Engineering an antibody Fv against a bacterial SCP domain

The target, a bacterial SCP domain-containing protein, poses a problem of mixed chemistry. Its site sets aromatic and aliphatic side chains among acids, bases and exposed backbone, much of it in loops. An antibody must cover the nonpolar patches while finding partners for the polar groups that it shields from water.

Target sequence: MLDLTNAARAQGRTCGATAYAAAPALTLNTQLGQAAQGHAADMAAQNYFSHTSKDGRTAGQRIAAAGYAYRTWGENIIAGQPTAQAAVDGWLKSEGHCKNIMNPNFRELGVGYAYKSGTEFGHYWVQNLGTR

Starting Fv: VH: EVQLQESGPSLVKPSQTLSLTCSVTGDPIGDIWVSWIRKFPGNKLEYMGYILFNGIFHYHPSLKSRISITRDTSKNQYYLQLNSVTTEDTATYYCASENTMVWGAGTTVTVSS VL: DIVLTQSPATLSVTPGDSVSLSCRASQSVDDNLHWYQQKSHESPRLLIKYASKLASGIPSRFSGSGSGTDFTLSINSVETEDFGMYFCQQTLRSTRTFGGGTKLEIK

Predicted structure:
């Protein structure tokens, strides 16, 4: 996920009608990763797909609860994609998700993935982006 | 805030295709997943199906041979097609966001000669 | 398909009464049960999500309880704007289903 996200950021690209220059490479952050993994696991375990968790928290609240003192944050989620490549490709084809990936203000990345057989989508991916 | 609005014809002749559009605003990410639901005369609700932004979809088994749910992510629009309609397809049609559980205002479609 | 059976079909009450509406599922839906209100000529309005979570902007006189197969929507001290139709919906299965509704009407 990190390498695929940074490969996308390394080249200029257009998200919908908006041109983005190449953005700096992201670095992994353990606290963003904890928030992202916790949400992916929860969506799979409780069989739902939403930015708002069943306990009512937003992504920002989950990120803060993990101890990440964000200045800004972003979240991309996708379900049903069986590989990290398919997940990143799916986000890049969506204007809003592409804009999150290409935002030059984000410096750090957290990644979450869960699979559960019998859930509606099976595969659940979370990408948390942040700046301190 | 997510808002949904249905549009399309109010009258469709039997054997024709019913085509409706759901226009979505207030979703700058574009990651809601949209469902179509209809309410028959007599207040019975029937879930017709859904589609995600990545193209994953589900159709009600009883409609599977006649229904198509599609999207245009560049327009934030979602589409319902129902082929070979009969008078039994007369209903109020809603689009809804599955992940926010917000419904559009609904559009009444009458199938009549 | 998961069948949702709502009872009673009609409930006649006076404003100020407290009431309970039942929804029973033909098989367990865990907590994937939601309650909607629909007034005449309006779209459905979410009241309760995931069996017991009050939706944003909904008065605290509404509450939900239950899990598995038996669910209850409670209205503590019914107000005049509460009259209308109430539906339960399950979202455990991809083919979502709705209950037949309960009409709450003035006595």
């Amino acid at each position: 996920m990190l390498d695929l996200t940074n490969a996308a950021r390394a080249q200029g690209r257009t998200c919908g009608a908006t041109a983005y220059a190449a953005a700096p490479a992201l670095t992994l952050n353990t606290q963003l990763g904890q928030a992202a993994q916790g949400h992916a696991a929860d969506m799979a375990a409780q069989n739902y797909f939403s930015h708002t968790s069943k306990d009512g928290r937003t992504a920002g609240q989950r990120i803060a609860a993990a101890g990440y003192a964000y200045r800004t944050w972003g979240e991309n989620i996708i379900a049903g994609q069986p590989t990290a490549q398919a997940a990143v490709d799916g986000w890049l084809k969506s204007e809003g998700h592409c804009k999150n990936i290409m935002n030059p203000n984000f410096r750090e990345l957290g990644v979450g993935y869960a699979y559960k057989s019998g859930t509606e989508f099976g595969h659940y991916w979370v990408q948390n982006l942040g700046t301190r | 805030e997510v808002q949904l609005q249905e549009s399309g014809p109010s009258l469709v002749k039997p054997s024709q295709t019913l085509s409706l559009t759901c226009s979505v605003t207030g979703d700058p990410i574009g990651d809601i997943w949209v469902s179509w639901i209809r309410k028959f005369p007599g207040n019975k609700l029937e879930y017709m199906g859904y589609i995600l932004f990545n193209g994953i979809f589900h159709y009600h088994p009883s409609l599977k041979s006649r229904i198509s749910i599609t999207r245009d992510t560049s327009k934030n629009q979602y589409y319902l097609q129902l082929n070979s309609v009969t008078t039994e397809d007369t209903a109020t049609y809603y689009c809804a966001s599955e992940n926010t559980m917000v419904w559009g205002a609904g559009t009444t479609v009458t199938v009549s000669s | 398909d998961i069948v949702l059976t709502q009872s009673p079909a009609t409930l006649s009450v006076t404003p100020g009464d407290s009431v309970s509406l039942s929804c029973r599922a033909s098989q367990s839906v865990d907590d994937n049960l939601h309650w909607y209100q629909q007034k005449s000529h309006e779209s459905p309005r979410l009241l309760i999500k995931y069996a017991s979570k009050l939706a944003s902007g909904i008065p605290s006189r509404f509450s939900g309880s239950g899990s598995g197969t038996d669910f209850t929507l409670s209205i503590n001290s019914v107000e005049t704007e509460d009259f209308g139709m109430y539906f339960c919906q399950q979202t455990l299965r991809s083919t979502r289903t709705f209950g037949g509704g309960t009409k709450l009407e003035i006595k």

Every structure and binding effect described here comes from prediction rather than measurement. Numbering is sequential along each chain and follows no antibody convention. Binder residues are marked VH or VL, and all others belong to the target. Each mutant is made from, and compared with, the best design so far, called the template.

1. Relative to the template, VH G30Q makes the Fv a poorer predicted binder. VH Gly30, in CDR-H1, only grazes Ser94 and His97, and the glutamine makes no lasting contact. Its neighbours also change: VH Asp31 gains a hydrogen bond to His97, while VH Ile29 stops packing against that ring. The long, neutral side chain seems to disturb the loop without finding a partner of its own. The template is unchanged.

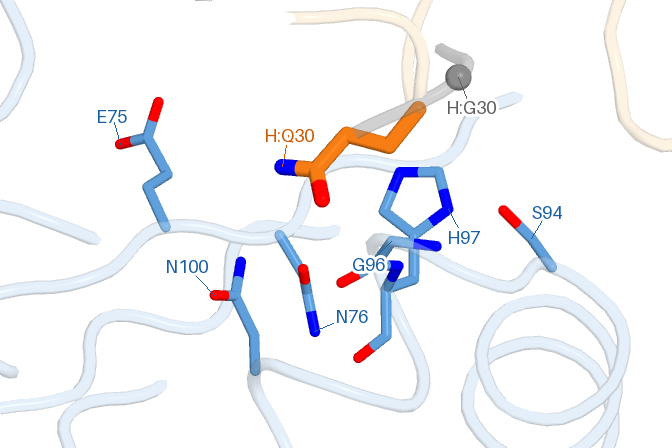
VH G30Q near target Ser94, Gly96 and His97, with the old side chain in gray, the new one in orange and target residues in blue. Here and below, any dashes link polar atoms that lie close in one sampled model; the discussion ignores those that don't recur across predictions.

2. Checked in silico, VL S94N looks like a downgrade. In CDR-L3, the hydroxyl of VL Ser94 donates a hydrogen bond to Glu120, whereas the asparagine merely rests against that residue. An amide is also a donor, but its larger size and different geometry probably keep it from aligning with the carboxylate. Serine stays.

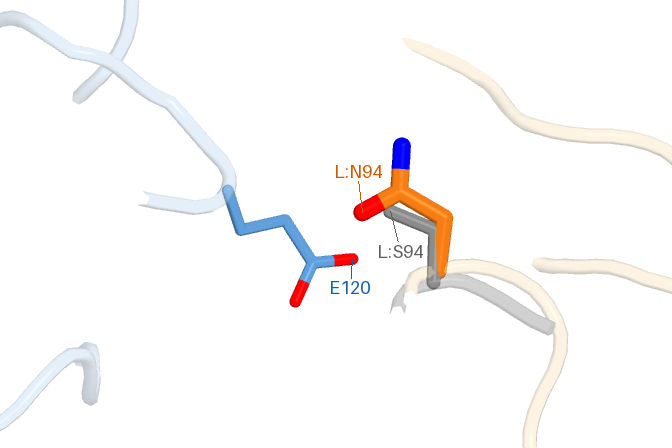
VL S94N beside target Glu120.

3. The mutant VH Y50M + VL R96H gives a large loss of predicted affinity. In the template, VH Tyr50 of CDR-H2 hydrogen-bonds to Glu120 and packs against both it and Phe121, while VL Arg96 of CDR-L3 forms a salt bridge with the same glutamate. Methionine keeps only the Phe121 contact, and histidine, shorter than arginine and usually uncharged, scarcely reaches Glu120. The bond from VL Ser94 disappears too. Stripping three polar partners from one carboxylate is the likely cause, although the cost cannot be divided between the edits. Both are discarded.

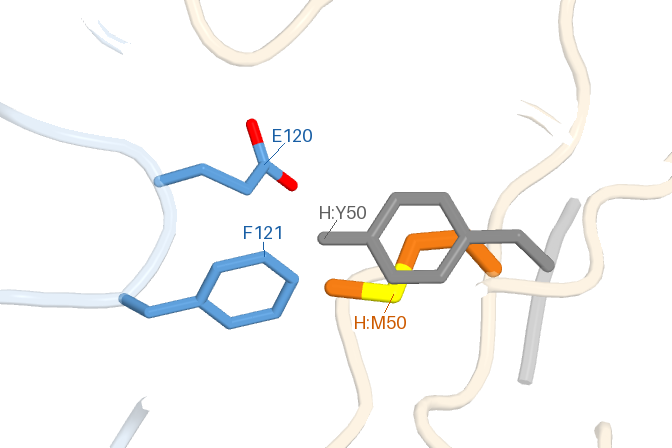
VH Y50M with target Glu120 and Phe121.

4. In silico, the affinity of VH G30D + VL L92Q improves over the template. Where glycine hardly touched, VH Asp30 hydrogen-bonds to Ser94 and to the backbone of Glu95 and Gly96, and packs on Gly96. A short carboxylate suits the exposed backbone NH groups at the start of a helix, which may explain why aspartate finds partners that glutamine did not. In CDR-L3, VL Leu92 only brushed Asn47, but VL Gln92 bonds to it through both side chain and backbone. VL Asn32 also gains bonds to the backbone of Gln46 and Asn47. These additions apparently outweigh the lost packing of VH Ile29 on His97 and of VH Trp33 on Glu120. The pair shares the credit and enters the template.

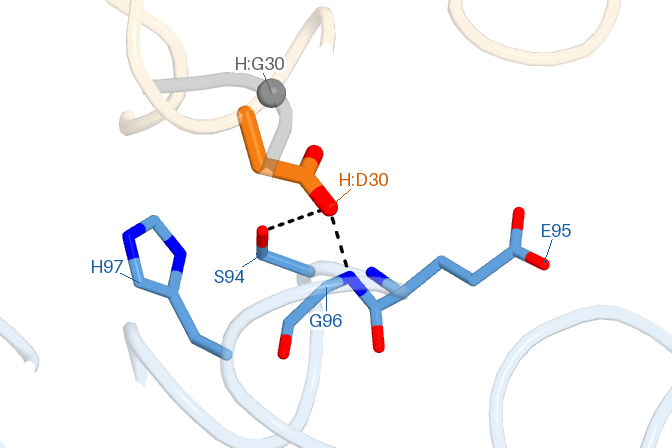
VH G30D with target Ser94, Glu95, Gly96 and His97.

5. Under VH D31G + VL Y50F, the modelled interface becomes neither stronger nor weaker. Glycine gives up the hydrogen bond and packing that VH Asp31, in CDR-H1, made with His51. In CDR-L2, VL Phe50 packs on Lys54 as the tyrosine did and also meets Tyr48. Either the aspartate and the tyrosine hydroxyl both contribute little, or a loss and a gain cancel. Neither edit is retained.

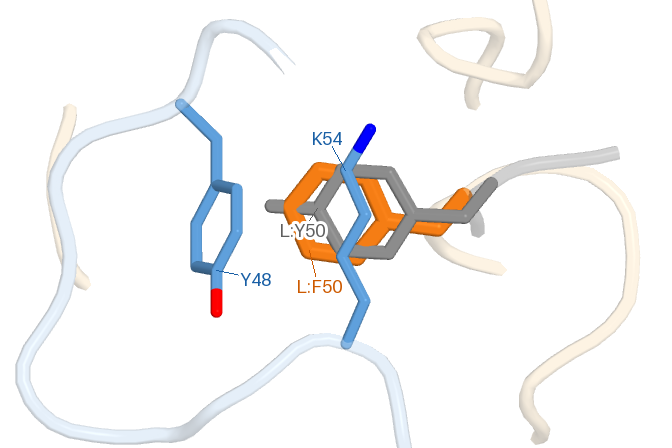
VL Y50F with target Tyr48 and Lys54.

6. VL S52T yields an equivalent binder, by prediction. Neither serine nor threonine makes a persistent target contact from this CDR-L2 position, so the added methyl group presumably has nothing to act on. The template stands.

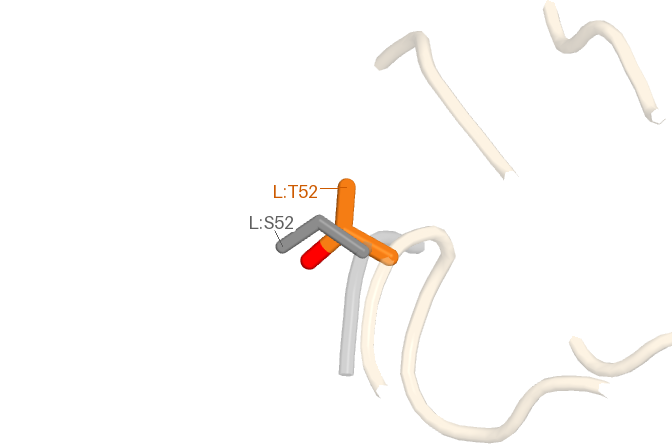
VL S52T, with no target residue close enough to be drawn.

7. In the computed comparison, VL D31Q + VL N32G is a severe downgrade. These CDR-L1 residues hold Lys54 between them, VL Asp31 by a salt bridge and VL Asn32 by a hydrogen bond, and the asparagine also binds the backbone of Gln46 and Asn47. Neither replacement keeps a stable contact, and VL Gln92 loses its side-chain bond to Asn47. Removing a charge and a bridging amide together appears to unravel a network that grips two parts of the target. The mutant is dropped.

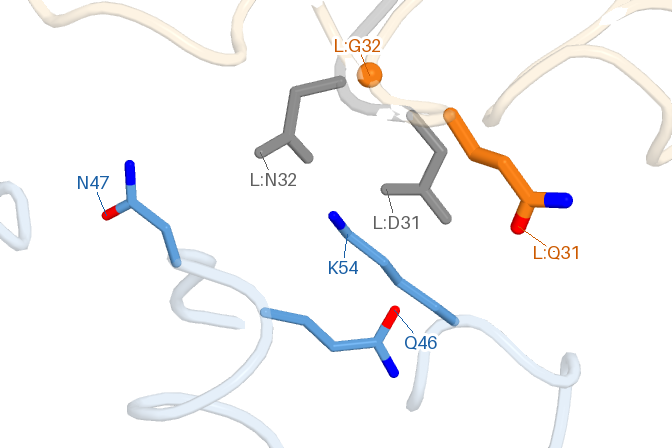
VL D31Q + VL N32G with target Gln46, Asn47 and Lys54.

8. VH N54R leads to a steep fall in predicted affinity. VH Asn54, in CDR-H2, packs on Ile78 and hydrogen-bonds to the backbone of Ala79. Arginine makes neither contact and instead lies against Lys93, bringing two positive charges together. Repulsion, with the loss of a snug fit on Ile78, plausibly accounts for the result. The edit is rejected.

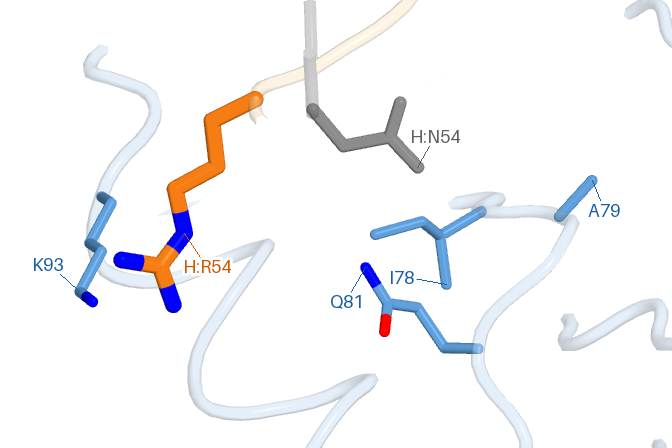
VH N54R among target Ile78, Ala79, Gln81 and Lys93.

9. The computed affinity of VH P28D is on par with that of the template. Neither proline nor aspartate engages the target consistently from this CDR-H1 position, and the loop seems to tolerate both the added charge and the freer backbone. Proline remains.

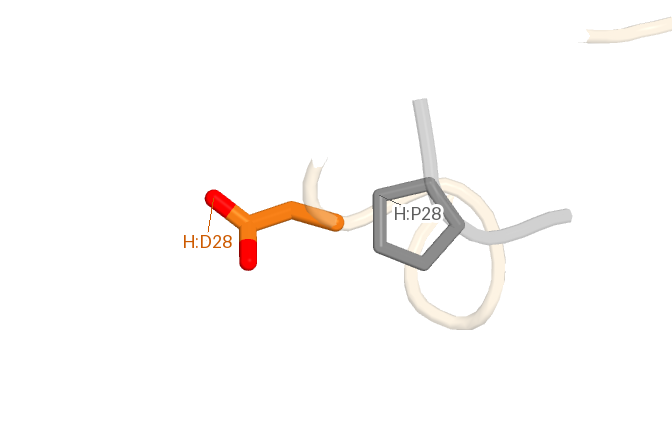
VH P28D, with no target residue near enough to be shown.

10. With VH V34I, the interface is expected to become stronger. Neither valine nor isoleucine has a steady target contact, so the effect appears to be indirect. Elsewhere in CDR-H1, VH Ile29 regains His97, and VH Ile32 now packs on Phe49 and Ile77. In exchange, VH Asp30 loses its bond to the Gly96 backbone and VH Asp31 lets go of His51. The extra methylene may reposition the loop, trading exposed polar contacts for more valuable nonpolar burial. This mutant becomes the template.

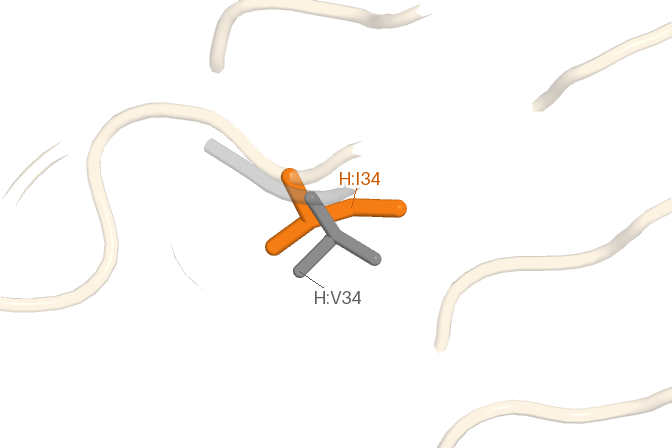
VH V34I, with no target residue within drawing range.

11. Relative to the template, VH N54T + VL K53Y makes the Fv a better predicted binder. VH Thr54 keeps the packing on Ile78 but not the bond to Ala79, suggesting that a compact, uncharged side chain matters more here than that bond. In CDR-L2, VL Lys53 made only glancing contact with Lys54, whereas VL Tyr53 packs on both Lys54 and Asp55. The ring offers a broad surface to the lysine's hydrocarbon chain and removes a positive charge from its vicinity. The two contributions cannot be separated, and both edits are carried forward.

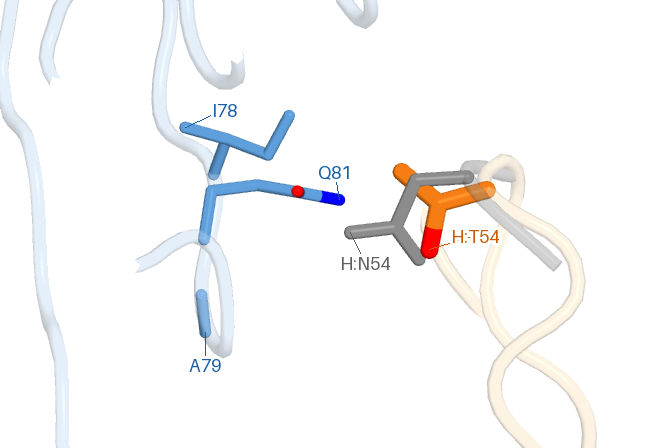
VH N54T with target Ile78, Ala79 and Gln81.

12. Checked in silico, VH Y50R + VL K49D looks far poorer than the template. The edits remove the tyrosine that engages Glu120 and Phe121 and reverse the charge of a framework lysine lying at the edge of Thr52, Lys54 and Gly56. No reliable bound structure emerges, so there are no new contacts from which to explain the loss. The template is kept.

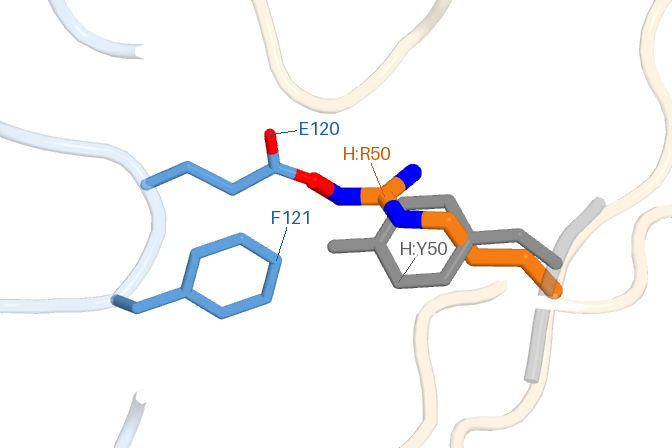
VH Y50R with target Glu120 and Phe121, in an uncertain pose.

13. The mutant VH Y50R + VL K49H shows a large drop in predicted affinity. VH Arg50 forms a salt bridge with Glu120 but loses the tyrosine's packing on it and on Phe121, and VL His49 has no regular target contact. CDR-H1 also shifts: VH Asp30 and VH Asp31 gain contacts, while VH Pro28 leaves Gly96, VH Ile29 leaves His51 and VH Ile32 leaves Phe49. A salt bridge seems a poor substitute for a residue that supplies both a ring and a hydroxyl, though the VL edit may share the blame. Neither is adopted.

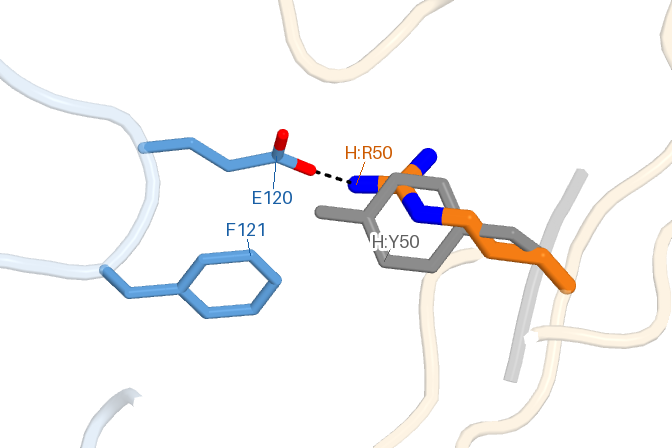
VH Y50R beside target Glu120 and Phe121.

14. In silico, the affinity of VL Y53F + VL Q92L declines relative to the template. VL Phe53 preserves the packing on Lys54 and Asp55. VL Leu92, however, loses both hydrogen bonds to Asn47 and only skims that residue and Glu120. VL Asn32 releases the backbone of Gln46 and Asn47, and VL Tyr50 loses contact with Tyr48. The pattern points to the glutamine as a support for this network, although a role for the tyrosine hydroxyl cannot be excluded. The template is unchanged.

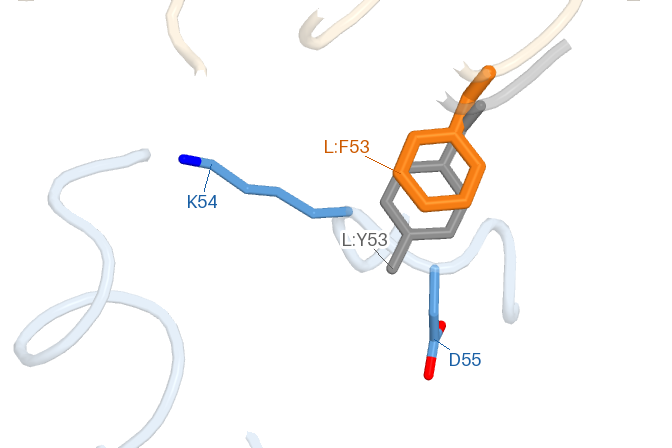
VL Y53F with target Lys54 and Asp55.

The best design overall is mutant 11, which carries VH G30D + VH V34I + VH N54T + VL K53Y + VL L92Q. Its interface is modelled with confidence, and it is predicted to bind far better than the starting Fv.

Final Fv: VH: EVQLQESGPSLVKPSQTLSLTCSVTGDPIDDIWISWIRKFPGNKLEYMGYILFTGIFHYHPSLKSRISITRDTSKNQYYLQLNSVTTEDTATYYCASENTMVWGAGTTVTVSS VL: DIVLTQSPATLSVTPGDSVSLSCRASQSVDDNLHWYQQKSHESPRLLIKYASYLASGIPSRFSGSGSGTDFTLSINSVETEDFGMYFCQQTQRSTRTFGGGTKLEIK

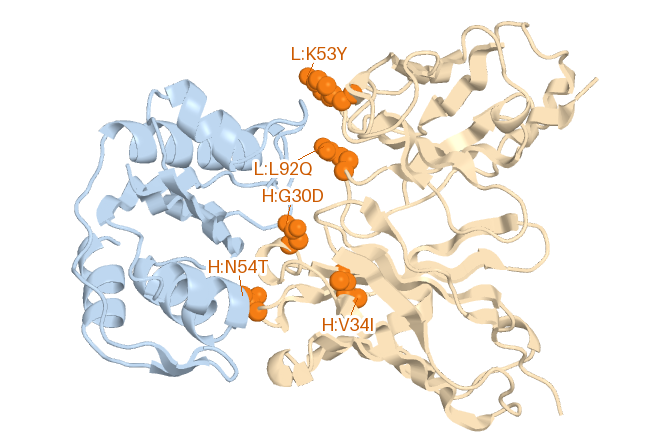
The whole final complex, with the target in pale blue, the binder in pale orange and side chains that differ from the start as orange spheres.

For this target, the predictions favor polar networks on either side of a nonpolar patch. Glu120 is best met by VH Tyr50, the small hydroxyl of VL Ser94 and the positive charge of VL Arg96. Lys54 suits an acid at VL 31, an amide at VL 32 and aromatic rings at VL 50 and VL 53, while the amides of VL Asn32 and VL Gln92 secure Gln46 and Asn47.

The patch formed by Phe49, Ile77, Ile78, Trp91 and Phe121 is covered by VH Ile32, VH Trp33, VH Leu52 and VH Phe53, with a compact, neutral residue at VH 54. Nearby, VH Ile29 packs on His97, and VH Asn99 bonds to Ser50 and His51. Isoleucine is preferred at VH 34, apparently for shaping the loop. Aspartate at VH 30 belongs to a favorable pair of edits, but it has no steady contact in the final model, so its role is less certain.

The predictions argue against placing a positive charge near Lys93, introducing glutamine at VH 30, replacing VH Tyr50 with methionine or arginine, and removing polar partners from Glu120, Lys54 or Asn47.